Designing a minibinder against a Bifidobacterium restriction endonuclease

This site on a Bifidobacterium restriction endonuclease mixes small hydrophobic side chains with exposed backbone and charges of both signs. A binder must cover the nonpolar surface without leaving polar groups stripped of water and unpaired.

Target sequence: MSREPSEGLKAVVDERDNWSCVRCGVSLYATGGSRHHRQLRSQQPNPKLLNRPSNLILLCGSGSTGCHGWVHAHPAESYEQGWLVHGWDDPALIPVRYRIGDRFHTLLLDDEGNKEES

Starting binder: NAERLRQLIEQLRNADADDRQEIIRLMLEILRAFREEARRGGEGLDELLEEIIRLLEEIKETNPNLADTAEDMLIIFEAARERRRRRRARRRQQ

A model of the two together, with the target as the first chain:
Amino acid sequence: MSREPSEGLKAVVDERDNWSCVRCGVSLYATGGSRHHRQLRSQQPNPKLLNRPSNLILLCGSGSTGCHGWVHAHPAESYEQGWLVHGWDDPALIPVRYRIGDRFHTLLLDDEGNKEES
Amino acid sequence: NAERLRQLIEQLRNADADDRQEIIRLMLEILRAFREEARRGGEGLDELLEEIIRLLEEIKETNPNLADTAEDMLIIFEAARERRRRRRARRRQQ
């Protein structure tokens, strides 16, 4: 059964990502953004695996705008940077490139809502 | 320490079922407190983890307005339980 991330899960992801876009670093505290599934709905049919913290990142925009739209429009680079994850991979094991301030980090995301340097 | 986590669990257990935002806040605070106790290697944390899971299952079953949040929080705490089980299994193999 497919479902959207709950309000609680969105809060976990937003807090982990410091209310900022993972790709470009812009603050989303006042404007909001969207939570992007790294493994897409078409790739991960199990809603319990689809809606876990390691599979979600906060991006500016929506599915067709901002960095969220960009990630969908640029799959090759998005897979390379970890913003997309293939269906046969485990998102908790695939590093993702974060922009934090003026610096870039390559991080691993666990399913308990943490991120750490890889 | 585990005292904060126990207090939060009790607050969630006694929360007004109609106060949706307070219940969500308590769930998030429990997660934060759990993570801190896990970092400290807290004794008795596995028993508290089972209490948290049982309470979230009850909320999921009895409160339609919070069932989706409770289910997502269960996914998180069940992942924590599995990771802790794997860690214990490794120590016993030494």

The 94-residue binder docks through helices 2 and 4. All structures and binding outcomes here are computer predictions, not measurements. Each variant is built on the running best and compared with it. Target residues are labelled as such; all others belong to the binder.

Variant 1. D72M replaces a helix 4 aspartate that hydrogen-bonds to the side chain and backbone of target S6 and packs against target S6 and L9. The mutation severely compromises predicted affinity, and no reliable docking emerges. Methionine probably cannot replace those hydrogen bonds.

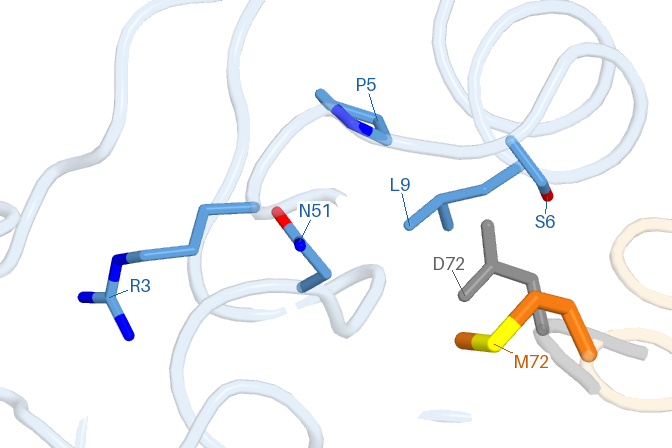
D72M near target R3, S6 and L9, with the old side chain gray, the new one orange and target residues blue. Dashes in these pictures mark polar contacts in a single prediction; the text follows the consensus of the predictions, so the two can differ.

Variant 2. R35F, on helix 2, removes an arginine that hydrogen-bonds to target N114. In silico, it should lower affinity sharply. The binder's placement becomes uncertain, perhaps because a nonpolar ring suits this polar, acidic edge poorly.

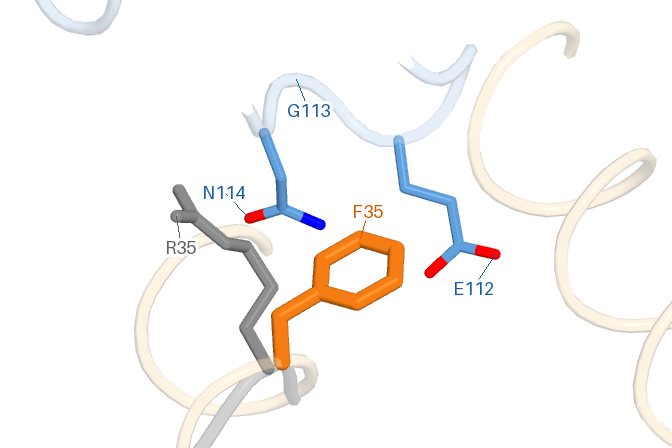
R35F overlaid on the earlier pose, with target E112, G113 and N114.

Variant 3. L31Q/D72L changes a helix 2 leucine resting on target V12, along with the aspartate bonded to target S6. The modelled result is badly impaired binding, with no trustworthy pose. Both mutations plausibly mismatch their surroundings, one polar against valine and one nonpolar against serine, but their effects cannot be separated.

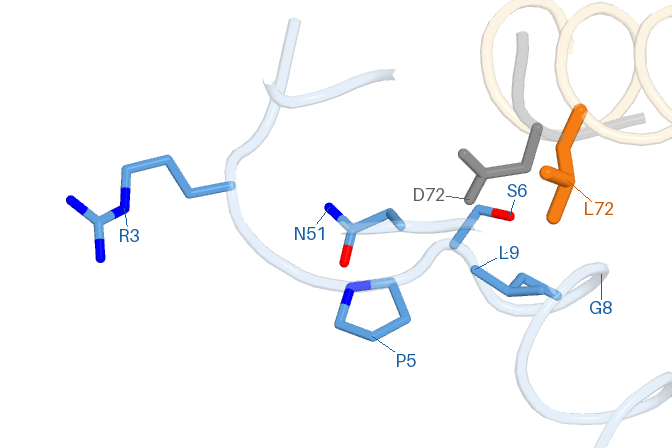
D72L near target R3, S6 and L9.

Variant 4. D72Y puts an aromatic ring in place of the aspartate that engages target S6 and L9. Carrying it, the binder is predicted to interact far more weakly than the running best, and finds no convincing position. Tyrosine can hydrogen-bond, but its hydroxyl probably lies too far out to stand in for the carboxylate.

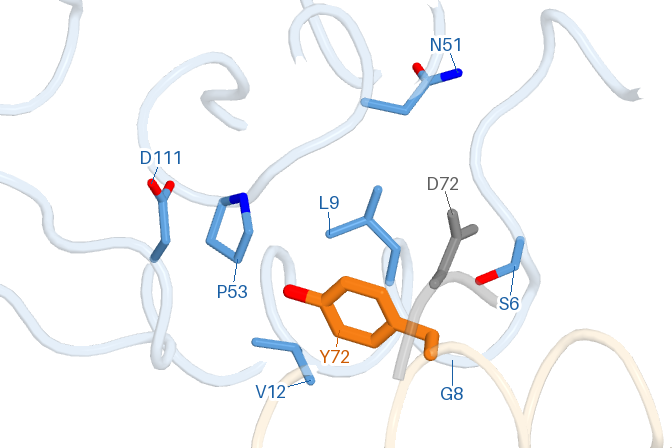
D72Y near target S6, L9, V12 and P53.

Variant 5. Q21D alters a helix 2 glutamine with no persistent target contact. Relative to the running best, it makes the predicted interaction much weaker and the docking unreliable. Lost contacts cannot explain this, though the new negative charge may repel nearby target E7.

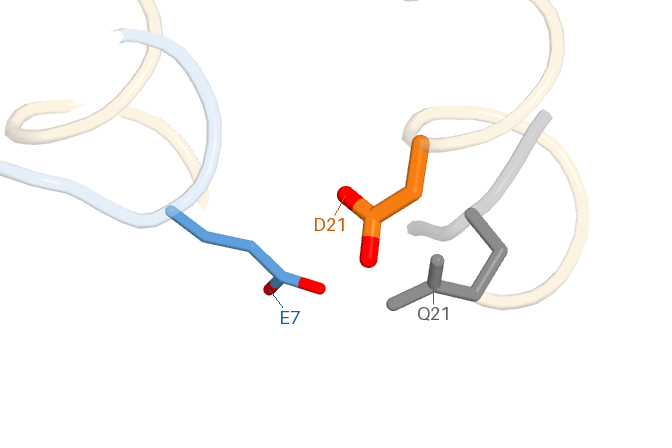
Q21D overlaid on the earlier pose, with target E7.

Variant 6. Q21E/L28F changes that glutamine again, together with a helix 2 leucine lying against target A11 and V12. Versus the running best, this is probably a far weaker binder, and its pose is unresolved. Repulsion from target E7, crowding by the ring, or both could be responsible.

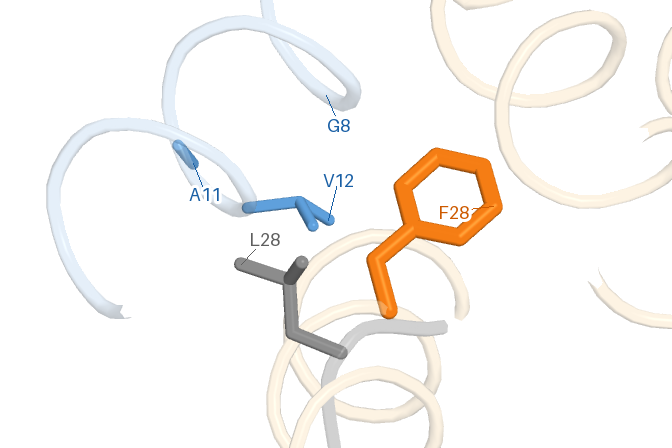
L28F overlaid on the earlier pose, with target G8, A11 and V12.

Variant 7. D68G/A80K acts on helix 4, where D68 grazes target R3 and S6, and A80 packs against target E112. The pair greatly compromises predicted affinity. G68 makes no lasting contact, while K80 and R35 form salt bridges with target E15. R20 and I24 leave target E7, and T69 loses its hydrogen bond to target G8. The binder seems to shift, with neither mutation separately accountable.

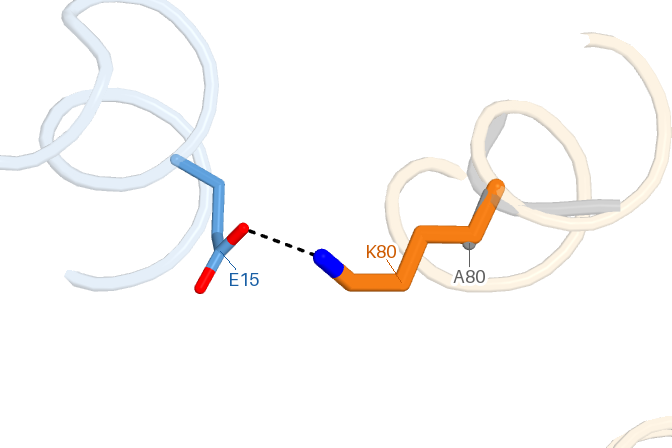
A80K near target E15, with the old binder overlaid on the new pose.

Variant 8. L28V shortens the leucine that covers target A11 and V12. In silico, it should raise affinity, and it is carried forward. V28 only brushes the target helix, but R35 gains a salt bridge with target E15, and L31 and R35 reach target E112, although I76 loses packing. The smaller side chain probably lets helix 2 settle more favorably.

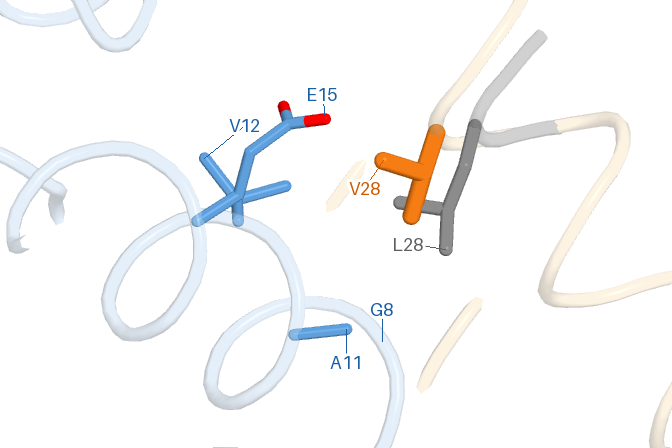
L28V near target G8, A11, V12 and E15.

Variant 9. M73F changes a helix 4 methionine in light contact with target V12. The prediction is severely impaired binding, without a dependable docked arrangement. A rigid ring may not fit where flexible methionine does.

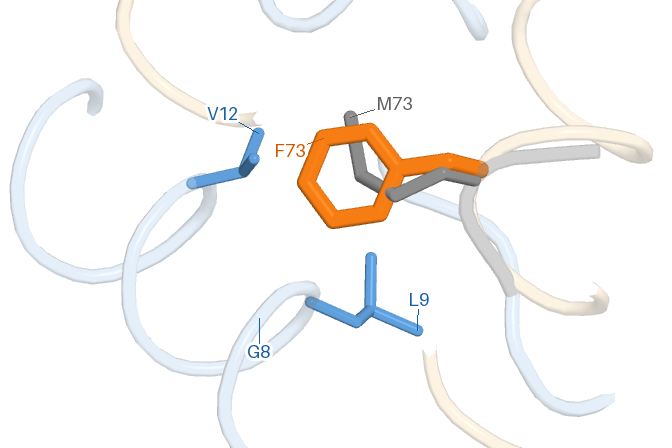
M73F near target G8, L9 and V12.

Variant 10. R32Y replaces a helix 2 arginine that forms a salt bridge with target E15. With it, the binder's modelled interaction is weaker than that of the running best. Y32 packs against target E15, and L31 and R35 lose contacts with target E112. Packing apparently does not repay the lost charge pairing.

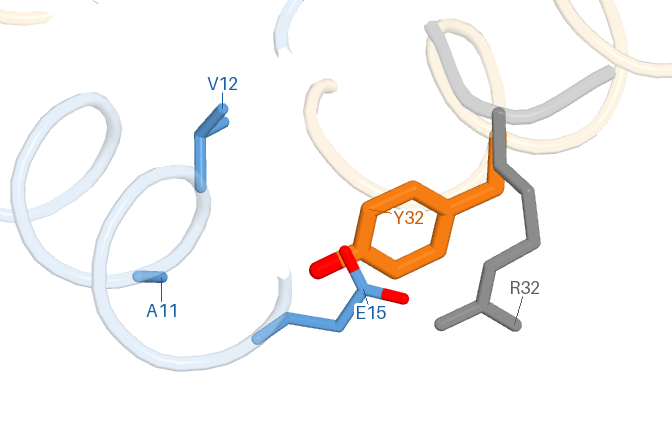
R32Y near target A11, V12 and E15.

Variant 11. T69D changes a helix 4 threonine that packs against target G8 and hydrogen-bonds to its backbone. It makes the predicted interaction stronger and joins L28V in the running best. D69 hydrogen-bonds to target S6 and the backbone of target E7 and G8. D68 gains a salt bridge with target R3, while R35 gives up target N114. The carboxylate probably caps the start of the target helix, where backbone NH groups lack partners.

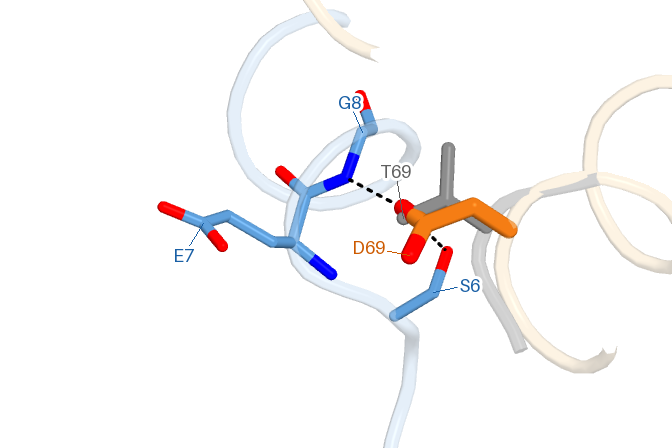
T69D near target S6, E7 and G8.

Variant 12. D68K/E71M removes two helix 4 acids: D68 now forms a salt bridge and backbone hydrogen bond with target R3, and E71 skims target R3 and K48. This is probably a much weaker binder than the running best. K68 lies against target S2 and S6, M71 hardly reaches target K48, and even D72 loses its salt bridge with target R3. Together, the mutations appear to dismantle an acidic cluster that holds this arginine.

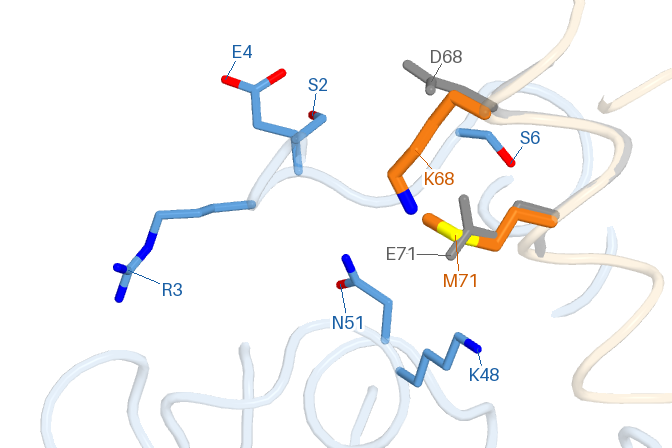
D68K/E71M near target S2, R3, S6 and K48.

Variant 13. A80G deletes the methyl group that rests on target E112. The mutation largely spares predicted affinity and is not kept. G80 has only faint contact with that glutamate, suggesting that the methyl contributes little.

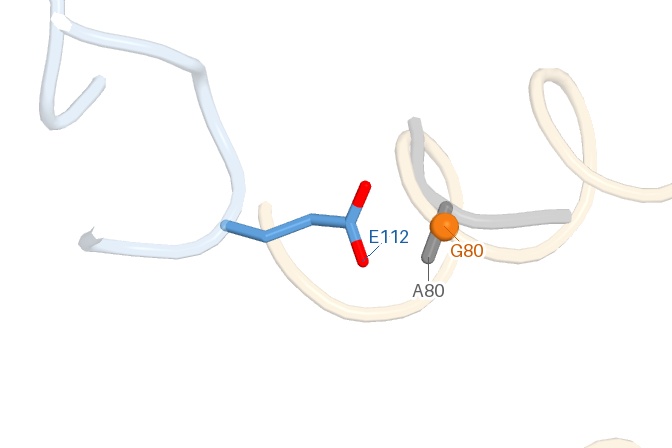
A80G near target E112.

Variant 14. D72Q substitutes a neutral amide for the aspartate, which now pairs with target R3 as well as contacting target S6 and L9. In silico, it should lower affinity greatly. Q72 keeps the hydrogen bonds and packing, but the salt bridge disappears and D68 stops packing on target R3. With methionine and tyrosine also faring badly, this position appears to need a short, negatively charged side chain.

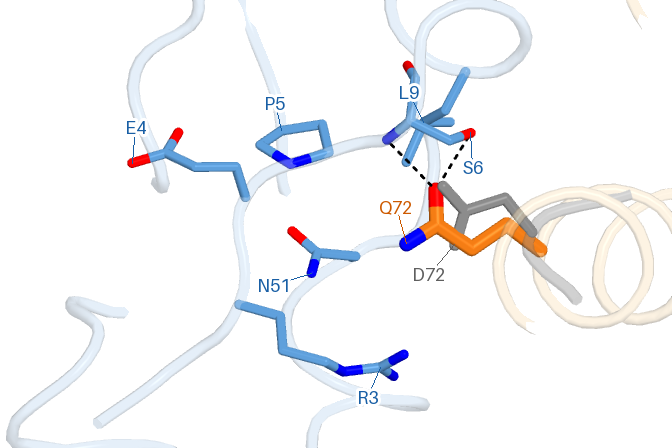
D72Q near target R3, S6 and L9.

Variant 15. L31A/I75V trims the leucine on target V12 and a helix 4 isoleucine on target K48. Modelling gives improved binding, and both mutations enter the running best. A31 is almost clear of target V12, while V75 packs against target K48 and R52. V28, R32 and R35 gain packing on target A11, E15 and G113, respectively. Less bulk may allow closer seating, though neither mutation can be credited alone.

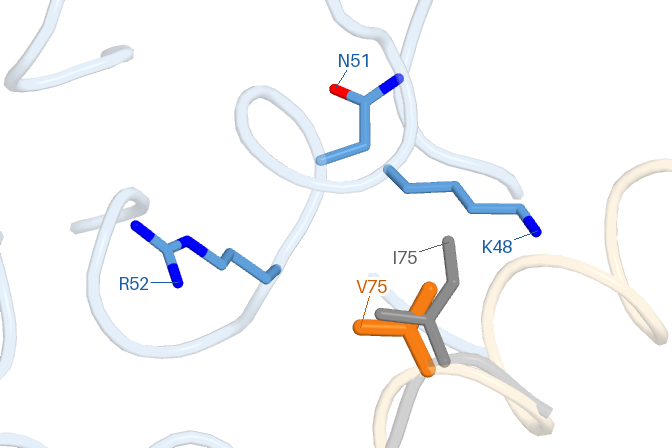
I75V near target K48, N51 and R52.

Variant 16. A80G again removes the methyl on target E112, now in the trimmed binder. The predicted interaction roughly matches that of the running best, so alanine stays. G80 scarcely meets target E112, while F34 gains contact with it. Again the methyl seems dispensable.

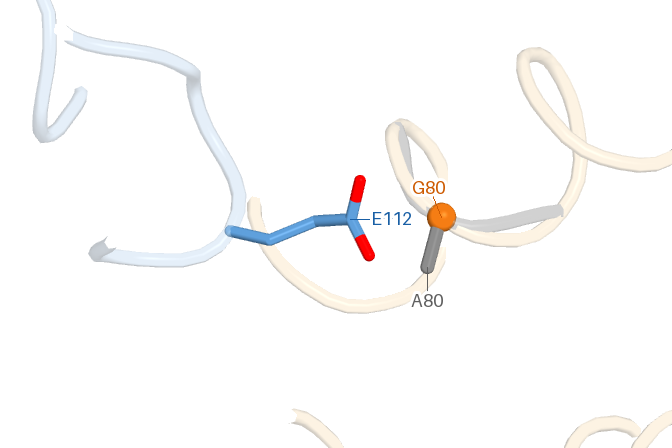
A80G near target E112.

Variant 17. V75W places the largest side chain where valine meets target K48 and R52. Relative to the running best, it makes the computed interaction far weaker. W75 retains only target K48, D68 loses its backbone hydrogen bond to target R3, and M73 moves from target G8 to V12. The indole probably nudges helix 4 out of position.

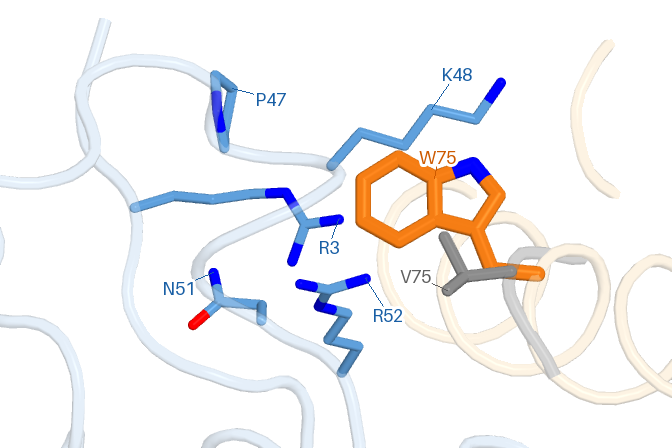
V75W near target R3, K48 and R52.

Variant 18. A79V enlarges a helix 4 alanine that packs against target D111. Versus the running best, this is probably the weaker binder. V79 keeps that contact, but V75 loses target R52 and D68 loses its backbone hydrogen bond to target R3. The branched side chain may prop the helix away, and valine is also less suited to helices than alanine.

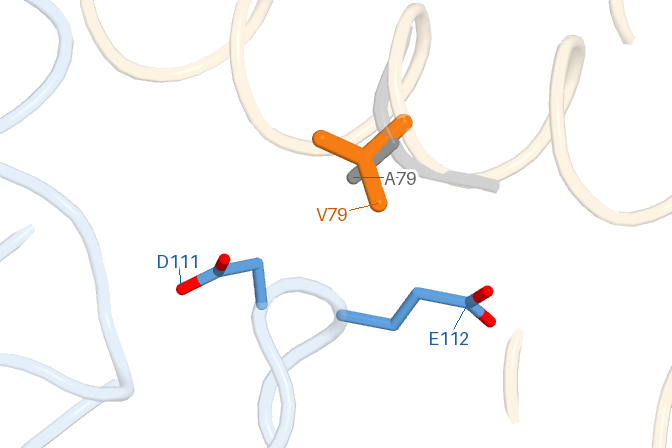
A79V near target D111 and E112.

The overall best is variant 15, carrying L28V/L31A/T69D/I75V. It has a confidently modelled interface and is predicted to bind far better than the starting design.

Final binder: NAERLRQLIEQLRNADADDRQEIIRLMVEIARAFREEARRGGEGLDELLEEIIRLLEEIKETNPNLADDAEDMLVIFEAARERRRRRRARRRQQ

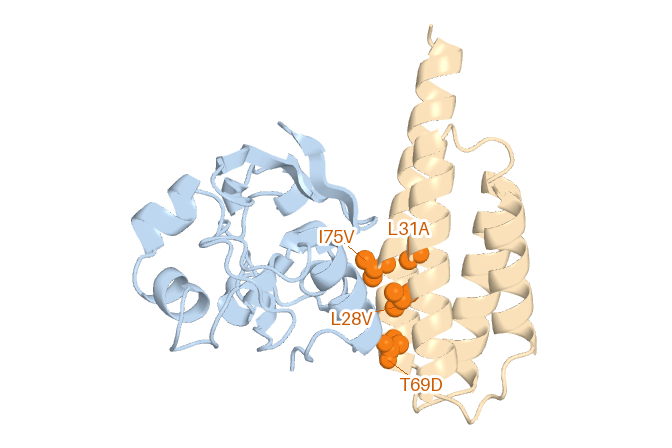
The final complex, with the target pale blue, the binder pale orange and side chains that differ from the start as orange spheres.

The predictions favor an acidic patch on helix 4: aspartates at 69 and 72 to engage target S6 and the neighboring backbone, with D68, E71 and D72 surrounding target R3. They also favor arginines on helix 2, with R32 and R35 facing target E15. R20 pairs with target E7 and R83 with target E112, although neither was varied.

Between these charges, the predictions prefer compact nonpolar side chains: valine at 28, alanine at 31 together with valine at 75, and alanine at 79. The unchanged I76 covers target V12 and P53, and position 80 accepts alanine or glycine. The changes to avoid, by these predictions, are neutral replacements for D72, an acid at 21 near target E7, and aromatic rings at 32, 35, 73 or 75.